Substitutions in a nanobody directed at a cupin domain

The target is a cupin domain-containing protein from Myxococcota: MPDQIDDIVALSPDVHSVLFENAAIRVLKVAVKPGAKVPMHTNPENINYVLKPGTLRLINPDQSFVDVSVSEGQVIPAPVGKHAVENVGETEVQTICIELKA

The starting binder is a 126-residue nanobody: QVQLQESGGGLVQAGGSLRLSCAASGNIEFIIYAGWYRQAPGKERELVASIFLNRITNYADSVKGRFTISRDNAKNTVYLQMNSLKPEDTAVYYCAALVLPAPDDGDDTITVEDYWGQGTQVTVSS

Here is the predicted structure of the unmutated complex.
């Protein structure tokens, strides 16, 4: 399956907004309200800094999933990858996401 | 609100070493990105080294293997270790940072801003 990078801001604008962008990175504010879903997408290599904690369900293409609790101040690096996301907790999860372009 | 102050520059002979420091002060929740840039007389400012979230470093080809960027989150300080210095490294070195400021009381607006230091001179004699 080809790993084309999706523009998550276009795909999920209610969750993602652009704070800063240059030739090397794009910085997003991510705000996932309780029950909110982000459709299946392929992310570039990225790093998230957690502003507000909670529990997110990461759903793989094969429909398996893992629930991940994230804590305020946590730094979470991730490689290029494909998943859907659901906020299965009771609080809004917020992060700053840094997408790497090269 | 945020201020960057470089230190550690000076005059050094070719083959020598210097360590630059960039101390950040002010309303800082987190430094997302920090970088060292340099500008020689009559030339454009160029990126020398950068670091994202303590983990991802990038170097100009001309300094790779000789320079190392690092940071100390407890001190909000970014370092540039410069080894095997050459006359071609002579320049004013500037620190820049992309900063997430600490939240204000009741203000949920998030702003990410660039900040620059005033520069520190590095001179490498042959």
């Amino acid at each position: 399956m080809p790993d084309q990078i999706d523009d998550i801001v276009a795909l999920s604008p209610d969750v993602h907004s652009v704070l800063f962008e240059n030739a090397a990175i794009r910085v997003l504010k991510v705000a996932v309200k309780p029950g909110a879903k982000v459709p299946m997408h392929t992310n570039p290599e990225n790093i998230n800094y957690v502003l507000k904690p909670g529990t997110l369900r990461l759903i793989n293409p094969d429909q398996s999933f893992v629930d991940v609790s994230v804590s305020e101040g946590q730094v979470i690096p991730a490689p290029v990858g494909k998943h859907a996301v659901e906020n299965v907790g009771e609080t809004e999860v917020q992060t700053i996401c840094i997408e790497l372009k090269a | 609100q945020v201020q960057l102050q470089e230190s550690g520059g000076g005059l050094v002979q070719a083959g020598g070493s210097l360590r630059l420091s960039c101390a950040a002060s002010g309303n800082i929740e987190f430094i997302i990105y920090a970088g060292w840039y340099r500008q020689a007389p009559g030339k454009e400012r160029e990126l020398v080294a950068s670091i994202f979230l303590n983990r991802i470093t990038n170097y100009a080809d001309s300094v790779k293997g000789r320079f190392t960027i690092s940071r100390d989150n407890a001190k909000n300080t970014v370092y540039l270790q410069m080894n095997s210095l050459k006359p071609e490294d002579t320049a004013v070195y500037y620190c820049a940072a992309l900063v997430l400021p600490a939240p204000d009381d009741g203000d949920d607006t998030i702003t990410v801003e660039d900040y620059w230091g005033q520069g520190t001179q590095v001179t490498v004699s042959s």

The site lies on the target's β-strands and is largely nonpolar. It includes the aromatic rings of Phe20 and Tyr49, aliphatic residues such as Leu19, Ile25, Ile47, Val75, Ile96 and Ile98, and the polar Asn22 and Lys29. Numbering is sequential along each chain and follows no antibody scheme.

Every structure here is a computed model, and every gain, loss or lack of change is a computational estimate rather than a measurement. Each trial makes substitutions in the incumbent, the best binder design so far, and is compared with it.

1. Q: What does R55L do in CDR2?

A: It is predicted to be neutral, so the starting design remains the incumbent. Binder Arg55 rests against target Pro77, while leucine touches both Pro77 and Val75. Removing the charge and adding nonpolar contact makes no clear difference, suggesting that little depends on this side chain.

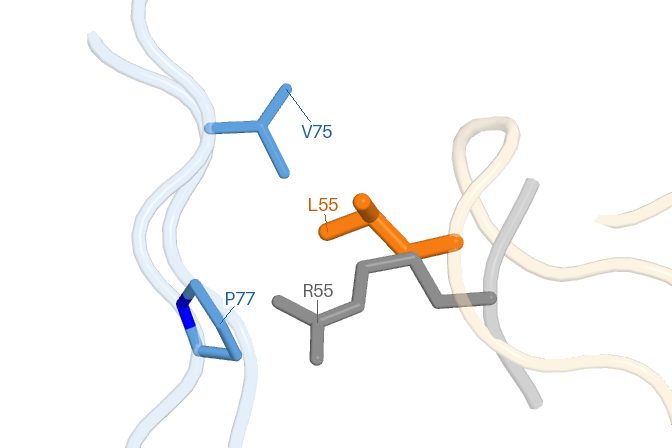
R55L beside target Val75 and Pro77, with the old side chain in gray, the new one in orange and target residues in blue. Each close-up shows one of several predicted models, with close polar atoms joined by dashes; the text follows the consensus of the predictions, so the two can differ.

2. Q: How does I56M, one position along, fare?

A: The predicted effect is neutral, and the substitution is not kept. Binder Ile56 only grazes target Ile47 and Leu100, whereas the longer methionine settles against that leucine. Neighboring CDR2 residues gain some contacts and lose others, which may cancel out.

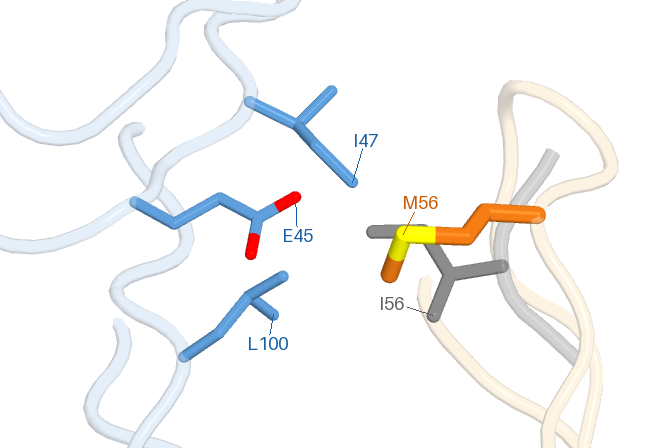
I56M near target Glu45, Ile47 and Leu100.

3. Q: What follows from I32W in CDR1?

A: It is predicted to be deleterious, and isoleucine stays. Binder Ile32 lies against target Ile98, an aliphatic pairing. With tryptophan, the binder cannot be placed reliably, so there are no new contacts to inspect. The indole may be too large for the available space.

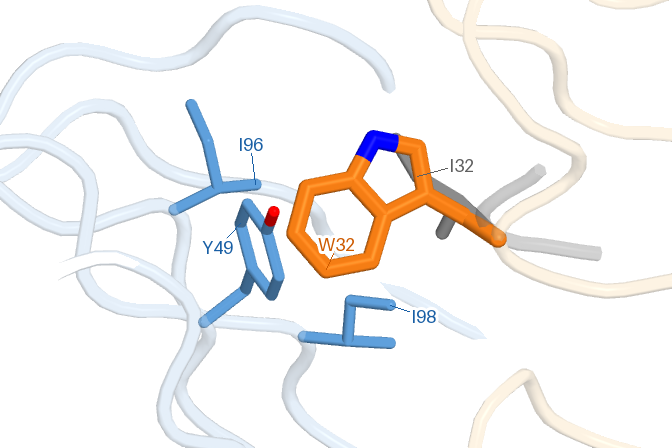
I32W with target Tyr49, Ile96 and Ile98.

4. Q: What is the effect of F30V, also in CDR1?

A: It is predicted to be strongly beneficial and gives a new incumbent. Phenylalanine and valine both contact target Tyr49, so the differences lie elsewhere. Binder Phe52 gains target Ile47 and Leu100, and binder Leu53 exchanges Ile47 for Tyr49. Meanwhile, binder Arg55 loses target Pro77, and binder Leu100 loses target Ile96. The smaller side chain may let the loops sit better on the strands while preserving nonpolar contact with the tyrosine.

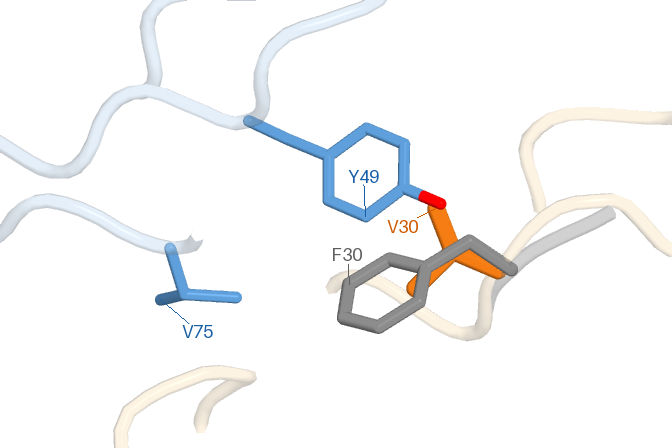
F30V beside target Tyr49 and Val75.

5. Q: What happens with L53I/V99I, in CDR2 and CDR3?

A: The pair is predicted to be beneficial, and both substitutions are carried forward. Binder Ile53 keeps leucine's contacts with target Tyr49 and Val75 and adds Ile47. Position 99 has no consistent target contact before or after. A better fit of the β-branched side chain at 53 is plausible, but neither substitution is tested alone, so neither can take the credit.

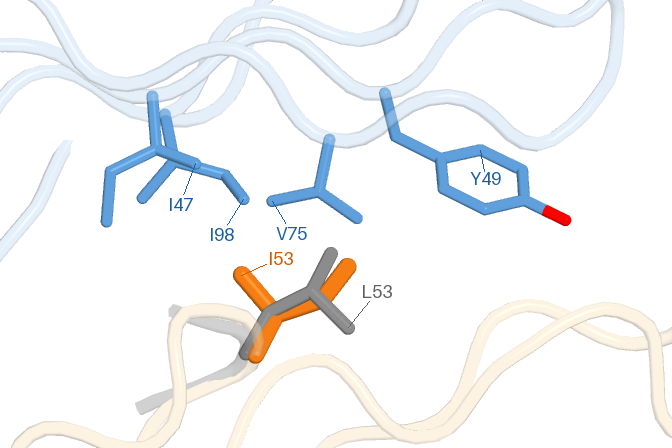
L53I among target Ile47, Tyr49, Val75 and Ile98.

6. Q: How does I53Y compare with the incumbent?

A: The prediction is strongly deleterious, so Ile53 is retained. Isoleucine nestles among target Ile47, Tyr49 and Val75, while the tyrosine variant has no dependable binding orientation. A long ring with a polar tip probably suits this cluster less well than a compact hydrocarbon.

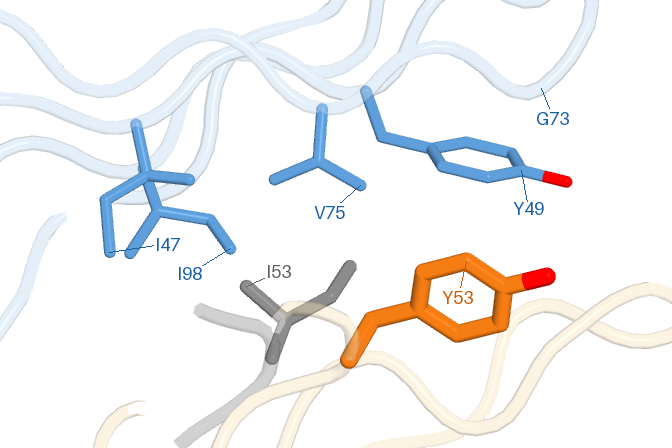
I53Y with target Ile47, Tyr49, Gly73, Val75 and Ile98.

7. Q: What does D114F do in CDR3?

A: It is predicted to be strongly deleterious and is discarded. Aspartate and phenylalanine both touch target Phe20, but other contacts disappear: binder Glu29 against target Tyr49, Ile53 against Ile47, and Ile110 against Leu19. Although aromatic rings often pair well, accommodating this one may shift the binder at the expense of all three loops.

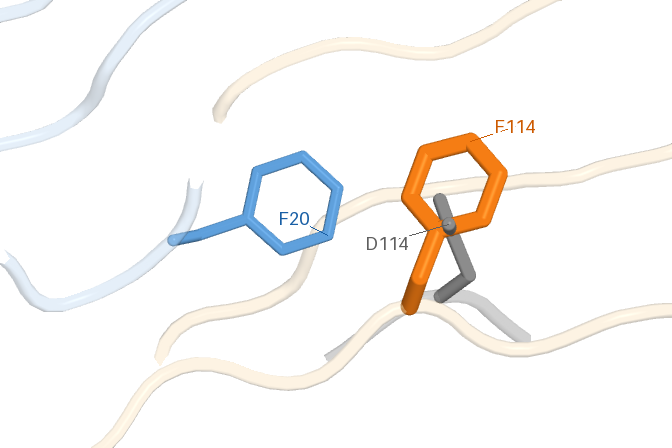
D114F beside target Phe20.

8. Q: What comes of I110V in the same loop?

A: A neutral effect is predicted, leaving the incumbent in place. Binder Ile110 touches target Leu19 and Lys29, whereas valine, one carbon smaller, reaches only Lys29. The loss appears tolerable, perhaps because binder Val112 also covers Leu19.

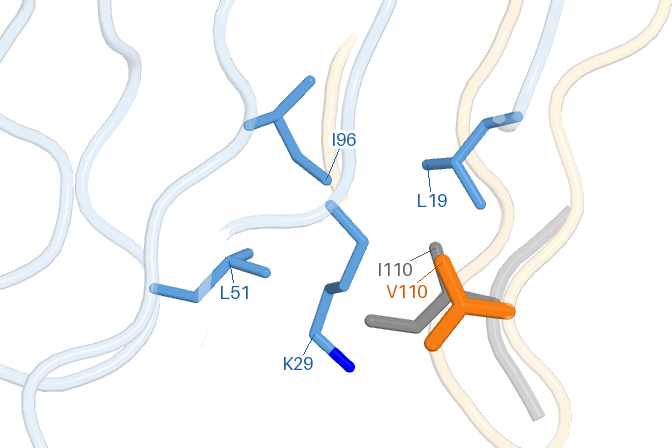
I110V with target Leu19, Lys29, Leu51 and Ile96.

9. Q: How does V30W fare in CDR1?

A: It is predicted to be strongly deleterious, and valine stays. Binder Val30 sits against target Tyr49, but tryptophan yields no trustworthy model of the complex. Together with the advantage of valine over phenylalanine, this suggests that large rings fit poorly here.

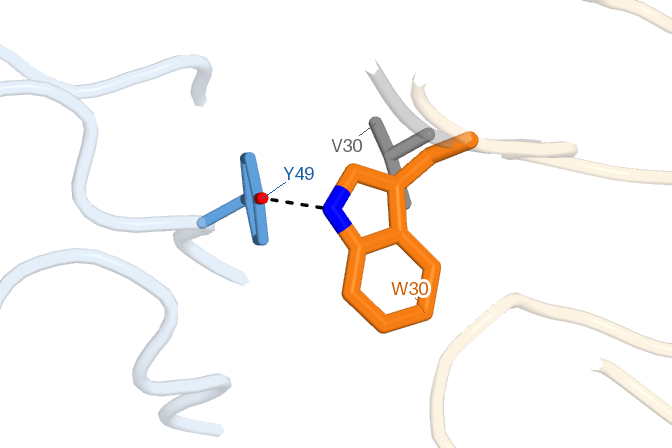
V30W beside target Tyr49.

10. Q: What is the effect of V112D in CDR3?

A: The substitution is predicted to be neutral and is not adopted. Binder Val112 contacts target Leu19 and Phe20, while aspartate merely brushes Phe20. Binder Ile110 also loses target Lys29, and binder Asp114 loses Phe20. The contacts do not explain why these losses cost so little.

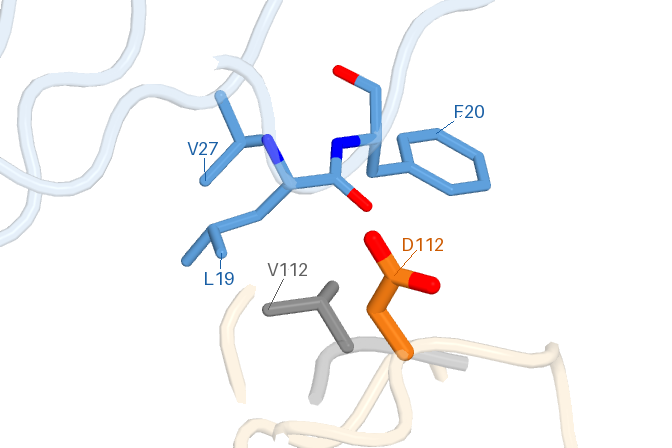
V112D near target Leu19, Phe20 and Val27.

11. Q: What happens with L98Y, near the start of CDR3?

A: A strongly deleterious effect is predicted, so leucine remains. Binder Leu98 lies against target Phe20. Tyrosine keeps that contact, reaches target Ile25 and forms a hydrogen bond to Asn22, while binder Asp114 loses Phe20. Extra contacts need not mean a better design: the ring may crowd its surroundings, and a hydrogen bond must repay the cost of displacing water.

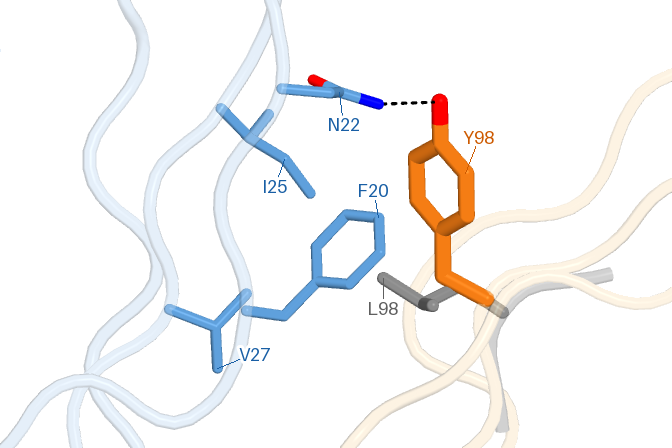
L98Y with target Phe20, Asn22, Ile25 and Val27.

12. Q: What does L100P do, two residues along?

A: It is predicted to be strongly deleterious and is dropped. In the incumbent, binder Leu100 again touches target Ile96, whereas the proline variant's placement is uncertain. Proline shortens the side chain's reach, restricts the backbone and removes an amide hydrogen, any of which could disturb CDR3.

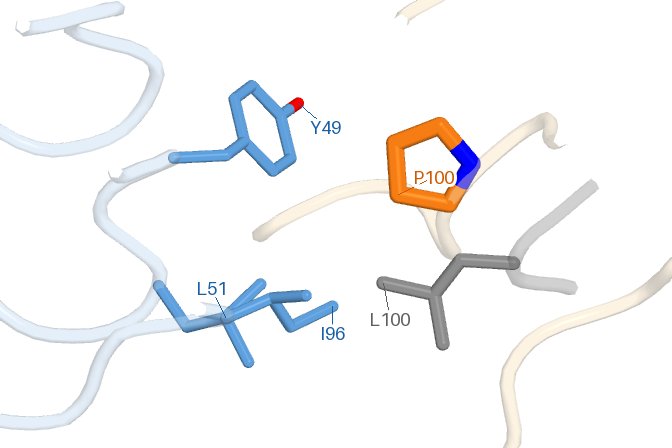
L100P near target Tyr49, Leu51 and Ile96.

13. Q: How does I110L compare with the incumbent?

A: Predicted to be beneficial, it joins the incumbent. Like isoleucine, binder Leu110 contacts target Leu19 and Lys29, and elsewhere binder Ile53 gains target Ile98. Leucine's branching may better match Leu19 and the hydrocarbon stem of the lysine, though the unchanged local partners leave the reason open.

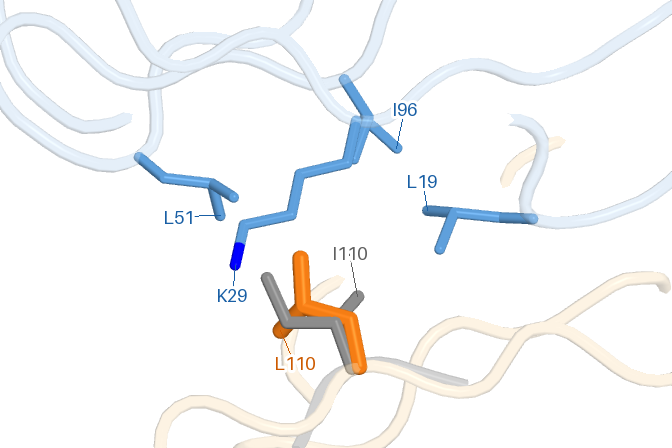
I110L with target Leu19, Lys29, Leu51 and Ile96.

14. Q: What follows from L98F in CDR3?

A: The predicted result is strongly deleterious, and the incumbent stands. Phenylalanine preserves leucine's contact with target Phe20, but binder Ile32 loses target Ile96, Ile53 loses Ile98, and Asp114 loses Phe20. Both aromatic replacements at this position fare badly, pointing to ring size or shape more than to tyrosine's hydroxyl.

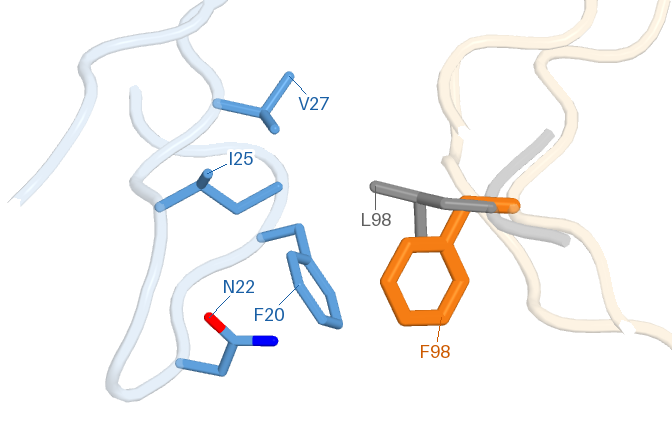
L98F with target Phe20, Asn22, Ile25 and Val27.

15. Q: What is the effect of I32F/I53V, in CDR1 and CDR2?

A: Together they are predicted to be strongly deleterious, and neither is kept. Binder Phe32 retains target Ile96 and Ile98 and adds Tyr49. Binder Val53 holds only Val75, giving up Ile47, Tyr49 and Ile98. Target Leu51 switches from binder Glu29 to Leu110, and binder Leu100 loses Ile96. Crowding at 32, underfilling at 53 or both could be responsible.

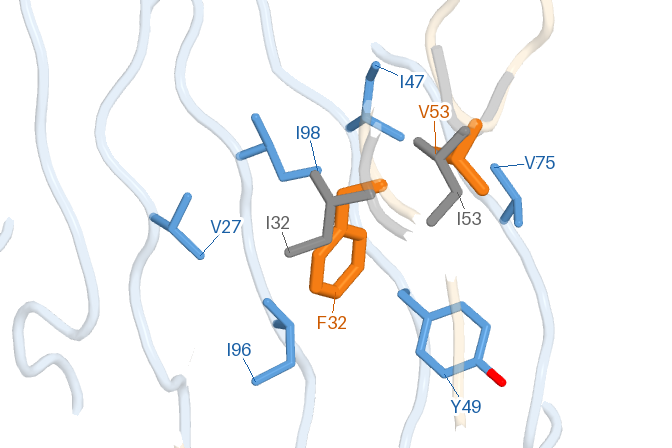
I32F/I53V among target Val27, Ile47, Tyr49, Val75, Ile96 and Ile98.

16. Q: What comes of I53Q/L110R, in CDR2 and CDR3?

A: This pair is predicted to be strongly deleterious and is set aside. In the incumbent, Ile53 meets target Ile47, Tyr49, Val75 and Ile98, and Leu110 meets Leu19 and Lys29. The variant cannot be positioned with confidence. Glutamine may bury an unpaired amide, and arginine may be repelled by Lys29, but their effects cannot be separated.

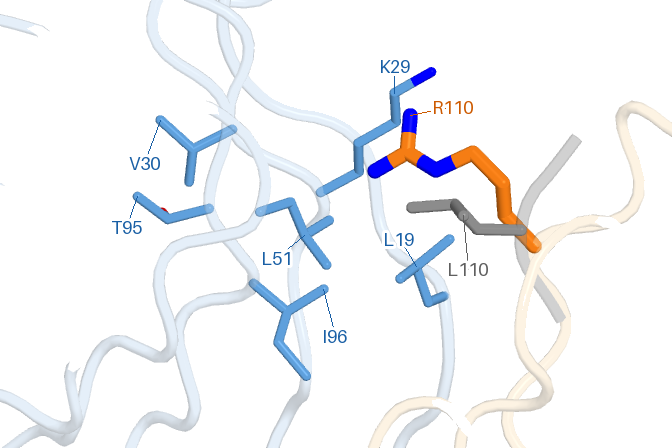
L110R, with the variant laid onto the earlier design's pose, near target Leu19, Lys29, Val30, Leu51, Thr95 and Ile96.

The best design overall is the incumbent from trial 13, carrying F30V/L53I/V99I/I110L. The combination is predicted to be strongly beneficial relative to the start, and its interface is modelled with confidence.

Its sequence is: QVQLQESGGGLVQAGGSLRLSCAASGNIEVIIYAGWYRQAPGKERELVASIFINRITNYADSVKGRFTISRDNAKNTVYLQMNSLKPEDTAVYYCAALILPAPDDGDDTLTVEDYWGQGTQVTVSS

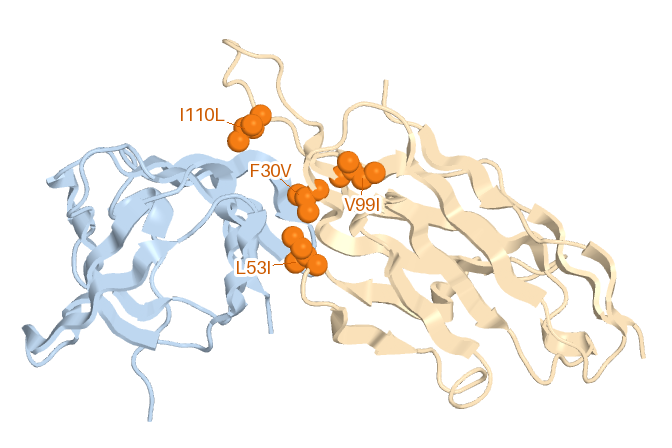
The final complex, with the target in pale blue, the binder in pale orange and the side chains of F30V/L53I/V99I/I110L as orange spheres.

For this target, the predictions favor moderately sized aliphatic side chains across all three loops. In CDR1, they favor a small valine at 30 against target Tyr49 and isoleucine at 32 against Ile96 and Ile98. In CDR2, binder Ile53 fills the space among target Ile47, Tyr49, Val75 and Ile98. In CDR3, leucines are preferred at 98 against target Phe20, at 100 against Ile96, and at 110 against Leu19 and Lys29. Binder Glu29 hydrogen-bonds to target Tyr49, and binder Phe52 spans target Ile25, Ile47 and Leu100, though no trial varies either.

Binder positions 55, 56 and 112 each tolerate the one alternative tried. The predictions disfavor the aromatic residues tried at 30, 32, 53, 98 and 114, proline at 100, and glutamine at 53 combined with arginine at 110. On this nonpolar surface, they appear to reward matching shape more than added bulk or extra contacts.